# A nanobody against an archaeal HypC/HybG/HupF family chaperone

The starting design is a nanobody (VHH) that uses all three CDRs and part of its framework to cover the target, an archaeal hydrogenase formation chaperone. All structures and binding effects below are computed, and none has been measured.

Target sequence: MCLAYPGKVVELKNKGAVALVDYGNQQREASNVLMHAKPGQWVLVQQKVIVQTLSKKEALESLDAWSEAAKEETKES

Starting nanobody: QVQLVESGGGLVQAGGSLRLSCVVSGSTFNVNIMGWYRQAPGKQRELVAAINSFGDTKYVDSVKGRFTISKDNAKKTVYLQMNSLKPEDTADYFCNLADPLDGGYSVWGQGTQVTVSS

Structure prediction before any mutation:
């Protein structure tokens, strides 16, 4: 699913309430109070909050779909 | 404003090599997916190769083993090394950048022509 770009949790901060999420060439903090993700897990983040965890397979499929979405998707308006 | 400038196209004999470069300018330091597309006259634009923010690559079958995509994040540049070129590789080659986290936008370059003569 291409609704959000997956990231991988690499570190927990603030007793687990904040996660550092890796996107490859950039890392971003996100609130972890909803999902309680652990290091090594793949996640989706919306509005700086982790809202879903993904299996590795789901994450890789999503990343592959994003690479496909670099195709022409826009229509003229 | 983000701009993409391709270079490195030209005329080359079959079996030869070319290296395309695409330099990104503007203030984007964000997560990105970059790719090379090509369009021959009378045909639709097709994906040639893509590289995501984690460094994973994807290629169309017709170029596997001959073309290599790579990028240099510090220089904001993506490359396409094209080896063992064939006349059917003749096309206008376009660089694309997509930014999936910061607005989900996509930007195209103006293209660089590759002509492979037999």
């Amino acid at each position: 699913m291409c609704l959000a770009y997956p990231g991988k949790v690499v570190e927990l901060k603030n007793k687990g309430a904040v996660a550092l999420v890796d996107y490859g060439n950039q890392q971003r903090e996100a609130s972890n109070v909803l999902m309680h993700a652990k290091p090594g897990q793949w996640v989706l983040v919306q509005q700086k909050v982790i809202v879903q965890t993904l299996s590795k397979k789901e994450a890789l499929e999503s990343l592959d779909a994003w690479s496909e979405a670099a195709k022409e998707e826009t229509k003229e308006s | 404003q983000v701009q993409l400038v391709e270079s490195g196209g030209g005329l080359v004999q079959a079996g030869g090599s070319l290296r395309l470069s695409c330099v990104v300018s503007g203030s984007t330091f964000n997560v990105n997916i970059m790719g090379w597309y090509r369009q021959a006259p009378g045909k639709q634009r097709e994906l040639v190769a893509a590289i995501n923010s984690f460094g994973d690559t994807k290629y169309v079958d017709s170029v596997k083993g001959r073309f290599t995509i790579s990028k240099d994040n510090a220089k904001k540049t993506v490359y396409l090394q094209m080896n063992s070129l064939k006349p059917e590789d003749t096309a206008d080659y376009f660089c694309n950048l997509a930014d999936p986290l910061d607005g989900g936008y996509s930007v195209w370059g103006q293209g660089t022509q590759v002509t492979v003569s037999s």

Numbering runs sequentially along each chain rather than following an antibody scheme. The binder's Val31, Ile33, Ser53 and Pro100 surround the target's Tyr5, while binder Phe54 lies against target Tyr5, Asp22, Tyr23, Gly24, Trp42 and Leu63. Binder Leu101 meets target Tyr23 and Arg28. Salt bridges link binder Lys58 to target Asp64 and Glu68, binder Asp102 to target Arg28, and binder Arg45 to target Glu72.

Each candidate changes the running best, initially this design, and is compared with it.

## CDR1 and CDR3 around the target's Tyr5

N30D/P100V likely disfavors complex formation, and strongly. In CDR1, Asn30 grazes target Asn25, Gln26 and Arg28, while Asp30 only brushes Gln26. In CDR3, Val100 keeps the proline's contacts with target Tyr5 and Trp66. Farther off, binder Tyr37 loses target Ala70 and binder Lys58 loses its packing against target Glu68. The small local differences hardly explain so large a drop.

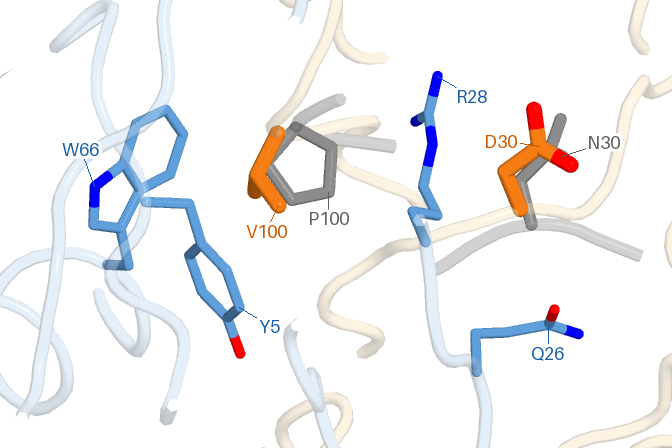
N30D/P100V near target Tyr5, Gln26, Arg28 and Trp66, with old side chains gray, new ones orange and target residues blue. The close-ups each come from a single predicted structure, whose polar contacts are dashed; a bond that most other predictions lack is treated as absent in the text.

From what the model says, I33V/P100V likely enhances binding. Shortening CDR1's Ile33 to valine keeps target Tyr5 and trades Trp66 for Ser67. Val100 again touches both target rings, although binder Phe54 slips off Tyr5. Two compact hydrophobic side chains may fit this aromatic surface better. Both changes carry forward, and since P100V is shared with the previous candidate, suspicion there falls on N30D.

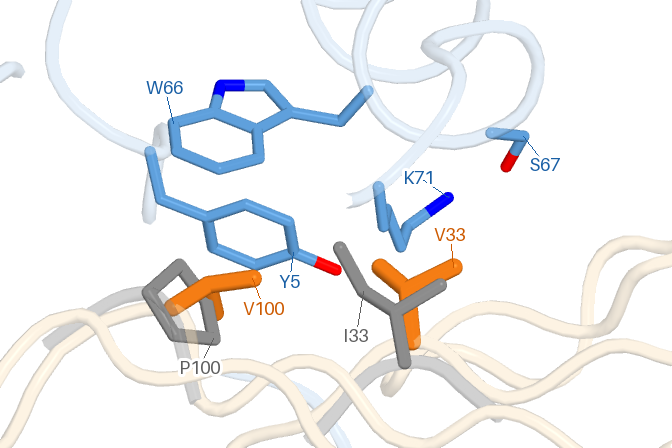
I33V/P100V with target Tyr5, Trp66, Ser67 and Lys71.

The predicted binding outcome for N30D/G103P, against the new running best, is a large loss. The complex can no longer be placed reliably. Asn30 in the running best hydrogen-bonds to target Gln26 and, through its backbone, to Asn25, whereas Gly103 has no steady contact. Aspartate adds charge and removes a side-chain donor, which could hurt both N30D candidates, though proline may also distort CDR3.

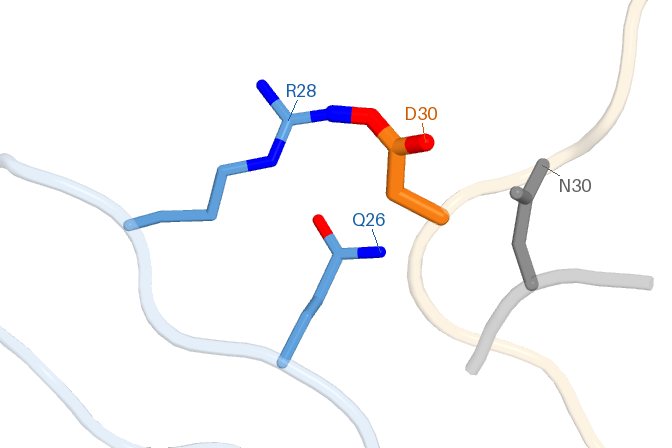
N30D beside target Gln26 and Arg28.

## The target's Tyr23–Gln26 loop and Trp66–Ala70 stretch

S53G/A98V likely weighs heavily against complex formation. CDR2's Ser53 packs against target Tyr5 and hydrogen-bonds to it and to the backbones of Tyr23 and Asn25. Glycine keeps only the Asn25 link. In CDR3, Val98 reaches target Ala69 and Ala70, where alanine made no steady contact. I infer that this extra packing cannot replace the serine's hydrogen bonds.

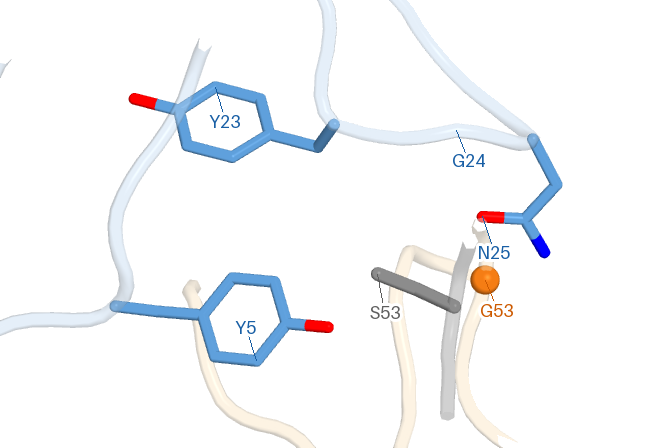
S53G among target Tyr5, Tyr23, Gly24 and Asn25.

Going by the model, A98R/Y105Q likely improves binding. Arg98 is long enough to lie against target Trp66 and Ala69 and donate a hydrogen bond to the Trp66 backbone. Neither tyrosine nor glutamine at binder position 105 has a steady contact. Arginine is the more obvious explanation, but it is not tested alone, and both changes join the running best.

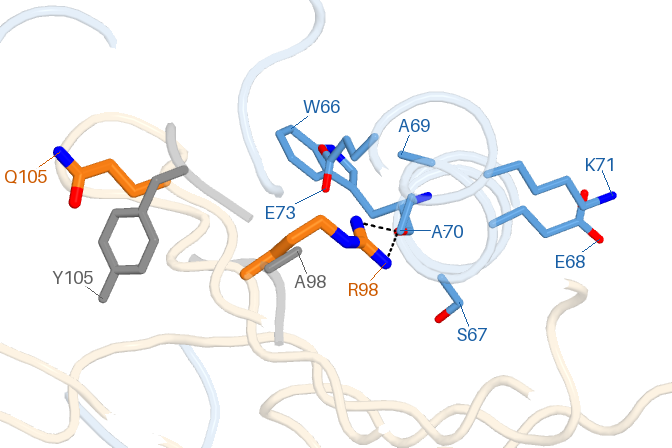
A98R/Y105Q with the target's Trp66–Lys71 stretch and Glu73.

For V31P/D56Y, the expected outcome relative to the running best is a loss. Val31 contacts target Tyr5, Tyr23 and Gln26, and proline gives up Tyr5. Binder Val33 also loses that ring, and binder Leu101 loses target Tyr23. In CDR2, Tyr56 covers target Leu60 and Leu63, where aspartate only skimmed Leu63. The cost of stiffening CDR1 may outweigh that added hydrophobic contact.

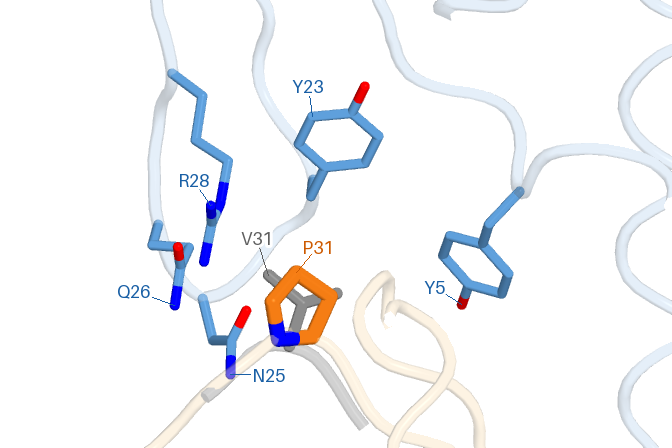
V31P with target Tyr5, Tyr23, Asn25, Gln26 and Arg28.

V31I/R98N likely disfavors complex formation. Ile31 retains all of valine's partners, but the short Asn98 only grazes target Trp66 and Ala69 and loses the backbone hydrogen bond. The salt bridge from binder Asp102 to target Arg28 disappears too. Lost reach at position 98 is a plausible cause.

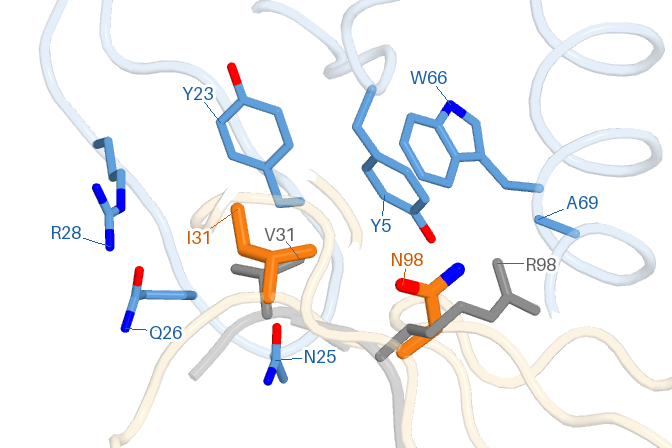
V31I/R98N with target Tyr5, Tyr23, Gln26, Arg28, Trp66 and Ala69.

The model suggests that S53Y/R98W greatly diminishes binding. It finds no trustworthy arrangement, so there are no new contacts to read. Tyrosine probably crowds the space that Ser53 occupies between target Tyr5 and Tyr23, and tryptophan may not reproduce Arg98's bond to the target backbone.

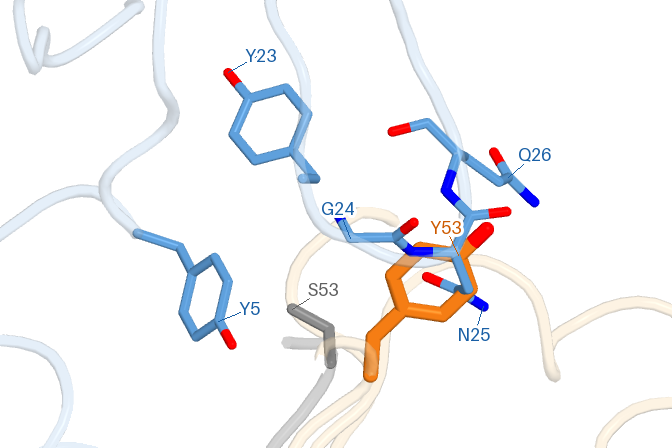
S53Y laid onto the earlier design's pose, with target Tyr5 and Tyr23–Gln26.

Compared with the running best, N96M/R98K is a predicted loss. At the base of CDR3, Asn96 brushes target Ala70, while methionine finds no steady partner. Lys98 keeps the positive charge and the contact with target Trp66, but loses Ala69 and the backbone hydrogen bond. This suggests that arginine's broad guanidinium group offers something beyond charge.

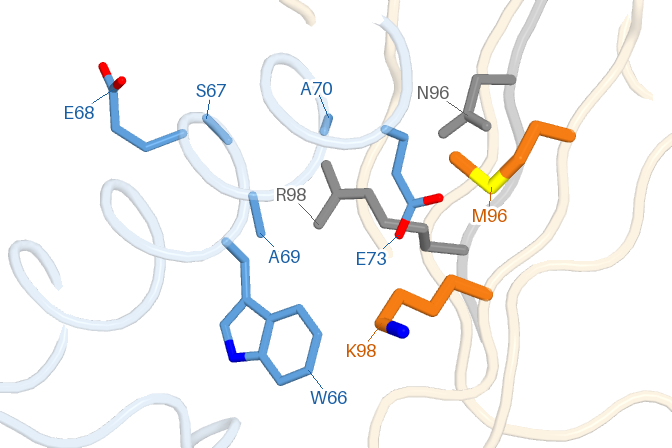
N96M/R98K with target Trp66–Ala70 and Glu73.

R98H/L101P likely makes complex formation much less favorable. His98 touches target Ala69 but lets go of Trp66 entirely. Pro101 keeps target Arg28 and loses the Tyr23 contact that leucine makes. Both shorter side chains give up an aromatic partner, so either could be responsible.

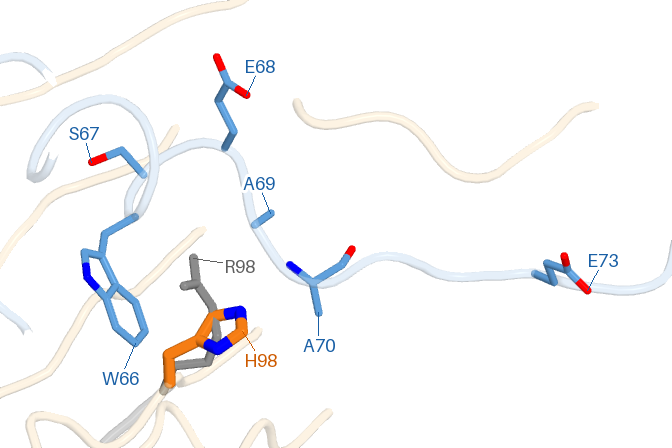
R98H with target Trp66–Ala70 and Glu73.

## CDR2 and the neighboring loops

As modelled, N52L/L101A likely weakens binding a great deal, and no dependable pose emerges. CDR2's Asn52 sits lightly against target Tyr5, Leu63 and Ser67, where a branched leucine may fit poorly. Ala101 is probably too short to span target Tyr23 and Arg28 as leucine does.

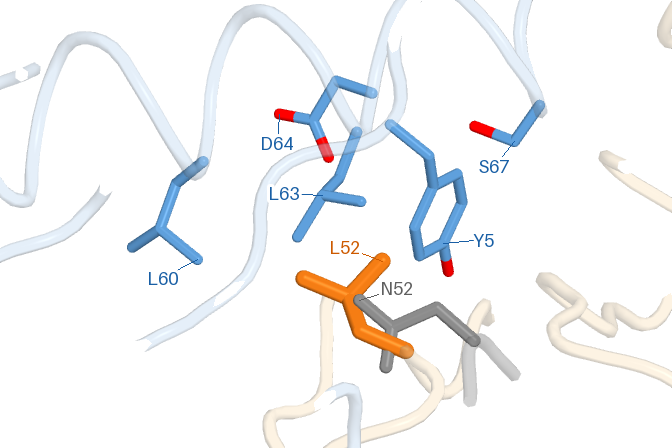
N52L with target Tyr5, Leu60, Leu63, Asp64 and Ser67.

The computed outcome for V31P/V100P, set against the running best, is a loss. Pro31 keeps only target Gln26, giving up Tyr5 and Tyr23. The restored Pro100 touches target Tyr5 and Trp66 just as valine does. Both V31P candidates lose the Tyr5 contact at position 31, which points toward that proline, though the reversion may contribute.

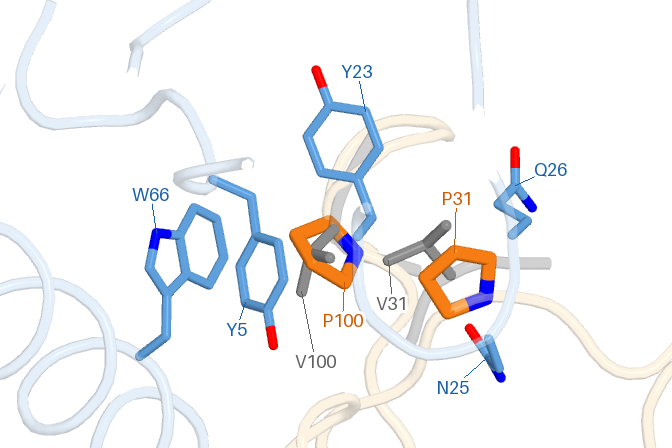
V31P/V100P with target Tyr5, Tyr23, Asn25, Gln26 and Trp66.

D56Y/G103N likely favors complex formation. Tyr56 again lies across target Leu60 and Leu63, a greasy helix face better suited to a ring than to a carboxylate. Position 103 has no steady contact before or after. Binder Phe54 regains target Tyr5 as Val33 loses it, and binder Ser53 drops its backbone bond to target Asn25, which seems dispensable. Both changes carry forward, and the result supports V31P as the liability in the earlier D56Y candidate.

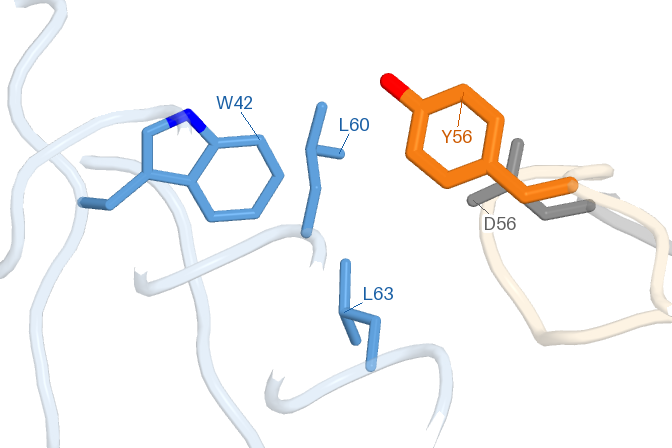
D56Y with target Trp42, Leu60 and Leu63.

From what the model says, N52H/F54Y likely diminishes binding sharply. His52 turns asparagine's light contacts into hydrogen bonds with target Tyr5, Ser67 and the Leu63 backbone. Tyr54 keeps most of phenylalanine's packing and bonds to the backbones of target Pro6 and Asp22. However, binder Val31 loses target Tyr5 and Tyr23, and binder Ser53 loses its backbone bond to Tyr5. The larger side chains seem to gain their bonds by displacing their neighbors.

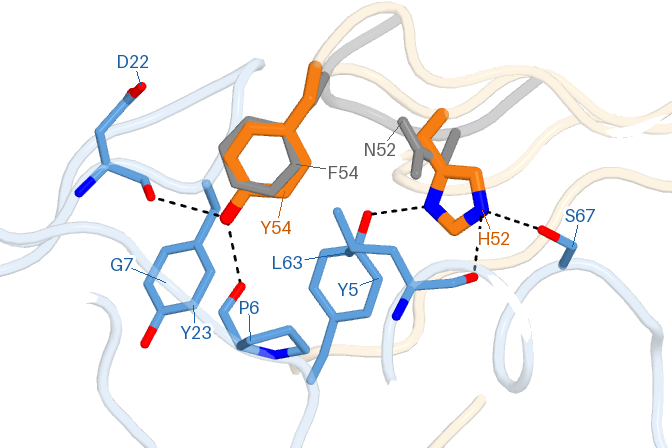
N52H/F54Y with target Tyr5, Pro6, Gly7, Asp22, Tyr23, Leu63 and Ser67.

With the running best as the reference, A50T/D102Y is an expected loss. Ala50 rests against target Ser67, whereas the bulkier threonine only skims Ser67 and Ala70, and binder Val33 loses Ser67 as well. Tyr102 replaces the salt bridge to target Arg28 with a glancing contact. Poorer fit and the missing charge pair could both matter.

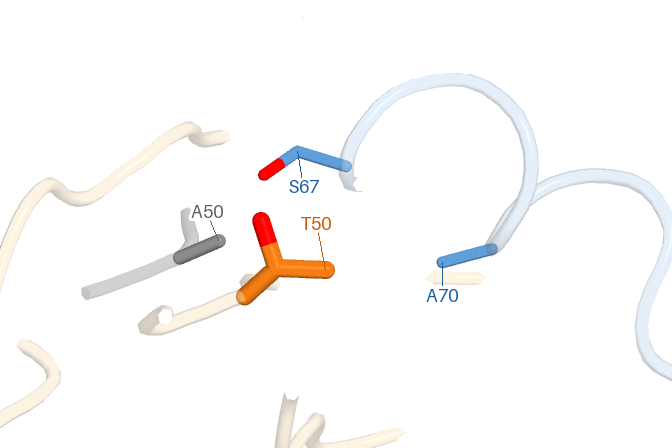
A50T with target Ser67 and Ala70.

S53L/F54N likely disfavors complex formation by a wide margin, leaving the model unable to settle on a pose. Leucine lacks the hydroxyl that Ser53 offers to target Tyr5 and Tyr23. Small, polar asparagine is presumably a poor substitute for Phe54 against target Trp42, Leu63 and the tyrosines.

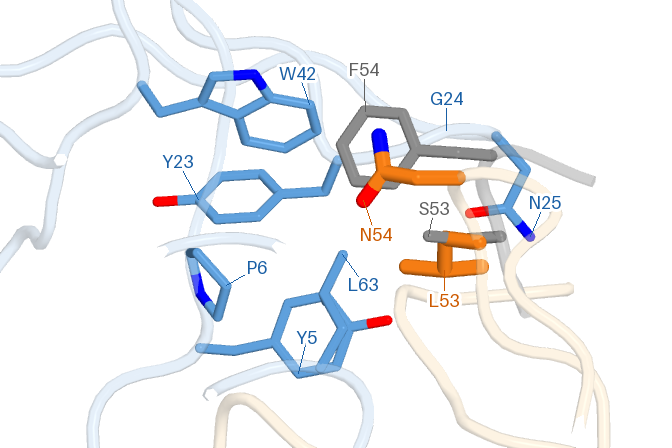
S53L/F54N with target Tyr5, Pro6, Tyr23, Gly24, Asn25, Trp42 and Leu63.

The model indicates that S53R/F54I severely reduces binding, again without a credible pose. Arginine can donate hydrogen bonds but is probably too large for the serine's niche beside target Tyr5. Isoleucine keeps position 54 hydrophobic, yet lacks the flat ring that spreads from target Tyr23 to Trp42.

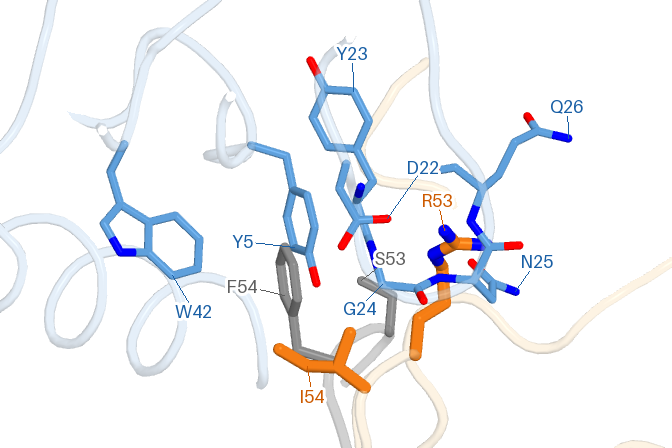
S53R/F54I laid onto the earlier design's pose, with target Tyr5, Asp22–Gln26 and Trp42.

## What this target wants from a binder

The overall best carries I33V/D56Y/A98R/P100V/G103N/Y105Q. It is predicted to bind far better than the start, with a confidently modelled interface.

Final nanobody: QVQLVESGGGLVQAGGSLRLSCVVSGSTFNVNVMGWYRQAPGKQRELVAAINSFGYTKYVDSVKGRFTISKDNAKKTVYLQMNSLKPEDTADYFCNLRDVLDNGQSVWGQGTQVTVSS

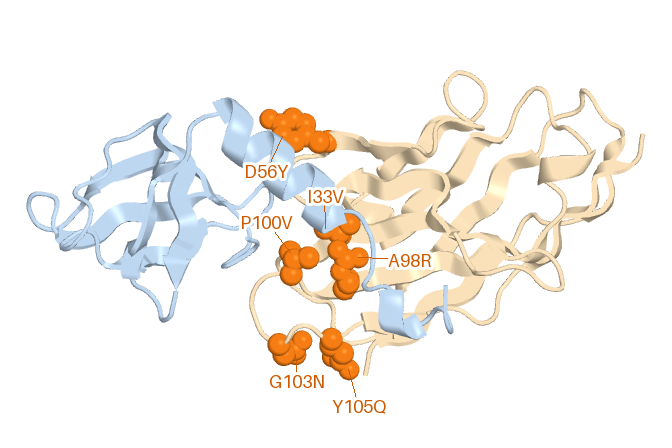
The final complex, with the target pale blue, the binder pale orange and side chains that differ from the start as orange spheres.

Since the changes come in pairs, preferences at single positions remain inferences. At the center, the predictions favor a small hydroxyl at binder position 53, bonded to target Tyr5 and Tyr23, and phenylalanine at 54, reaching target Trp42 and Leu63. Around these they favor valines at binder positions 31, 33 and 100, neutral Asn30 beside target Asn25 and Gln26, and small Ala50 against target Ser67.

Farther out, they favor binder Tyr56 over the target's helical leucines, Arg98 bonded to the target's Trp66 backbone, and Leu101 across target Tyr23 and Arg28. Binder Asp102 and Lys58 keep their salt bridges, although Lys58 is never varied.

The predictions argue against aspartate at binder position 30, proline at 31, extra bulk at 52, and the tested replacements for Ser53, Phe54, Arg98 and Leu101. Added contacts appear to help little when they disturb the fit around the target's Tyr5.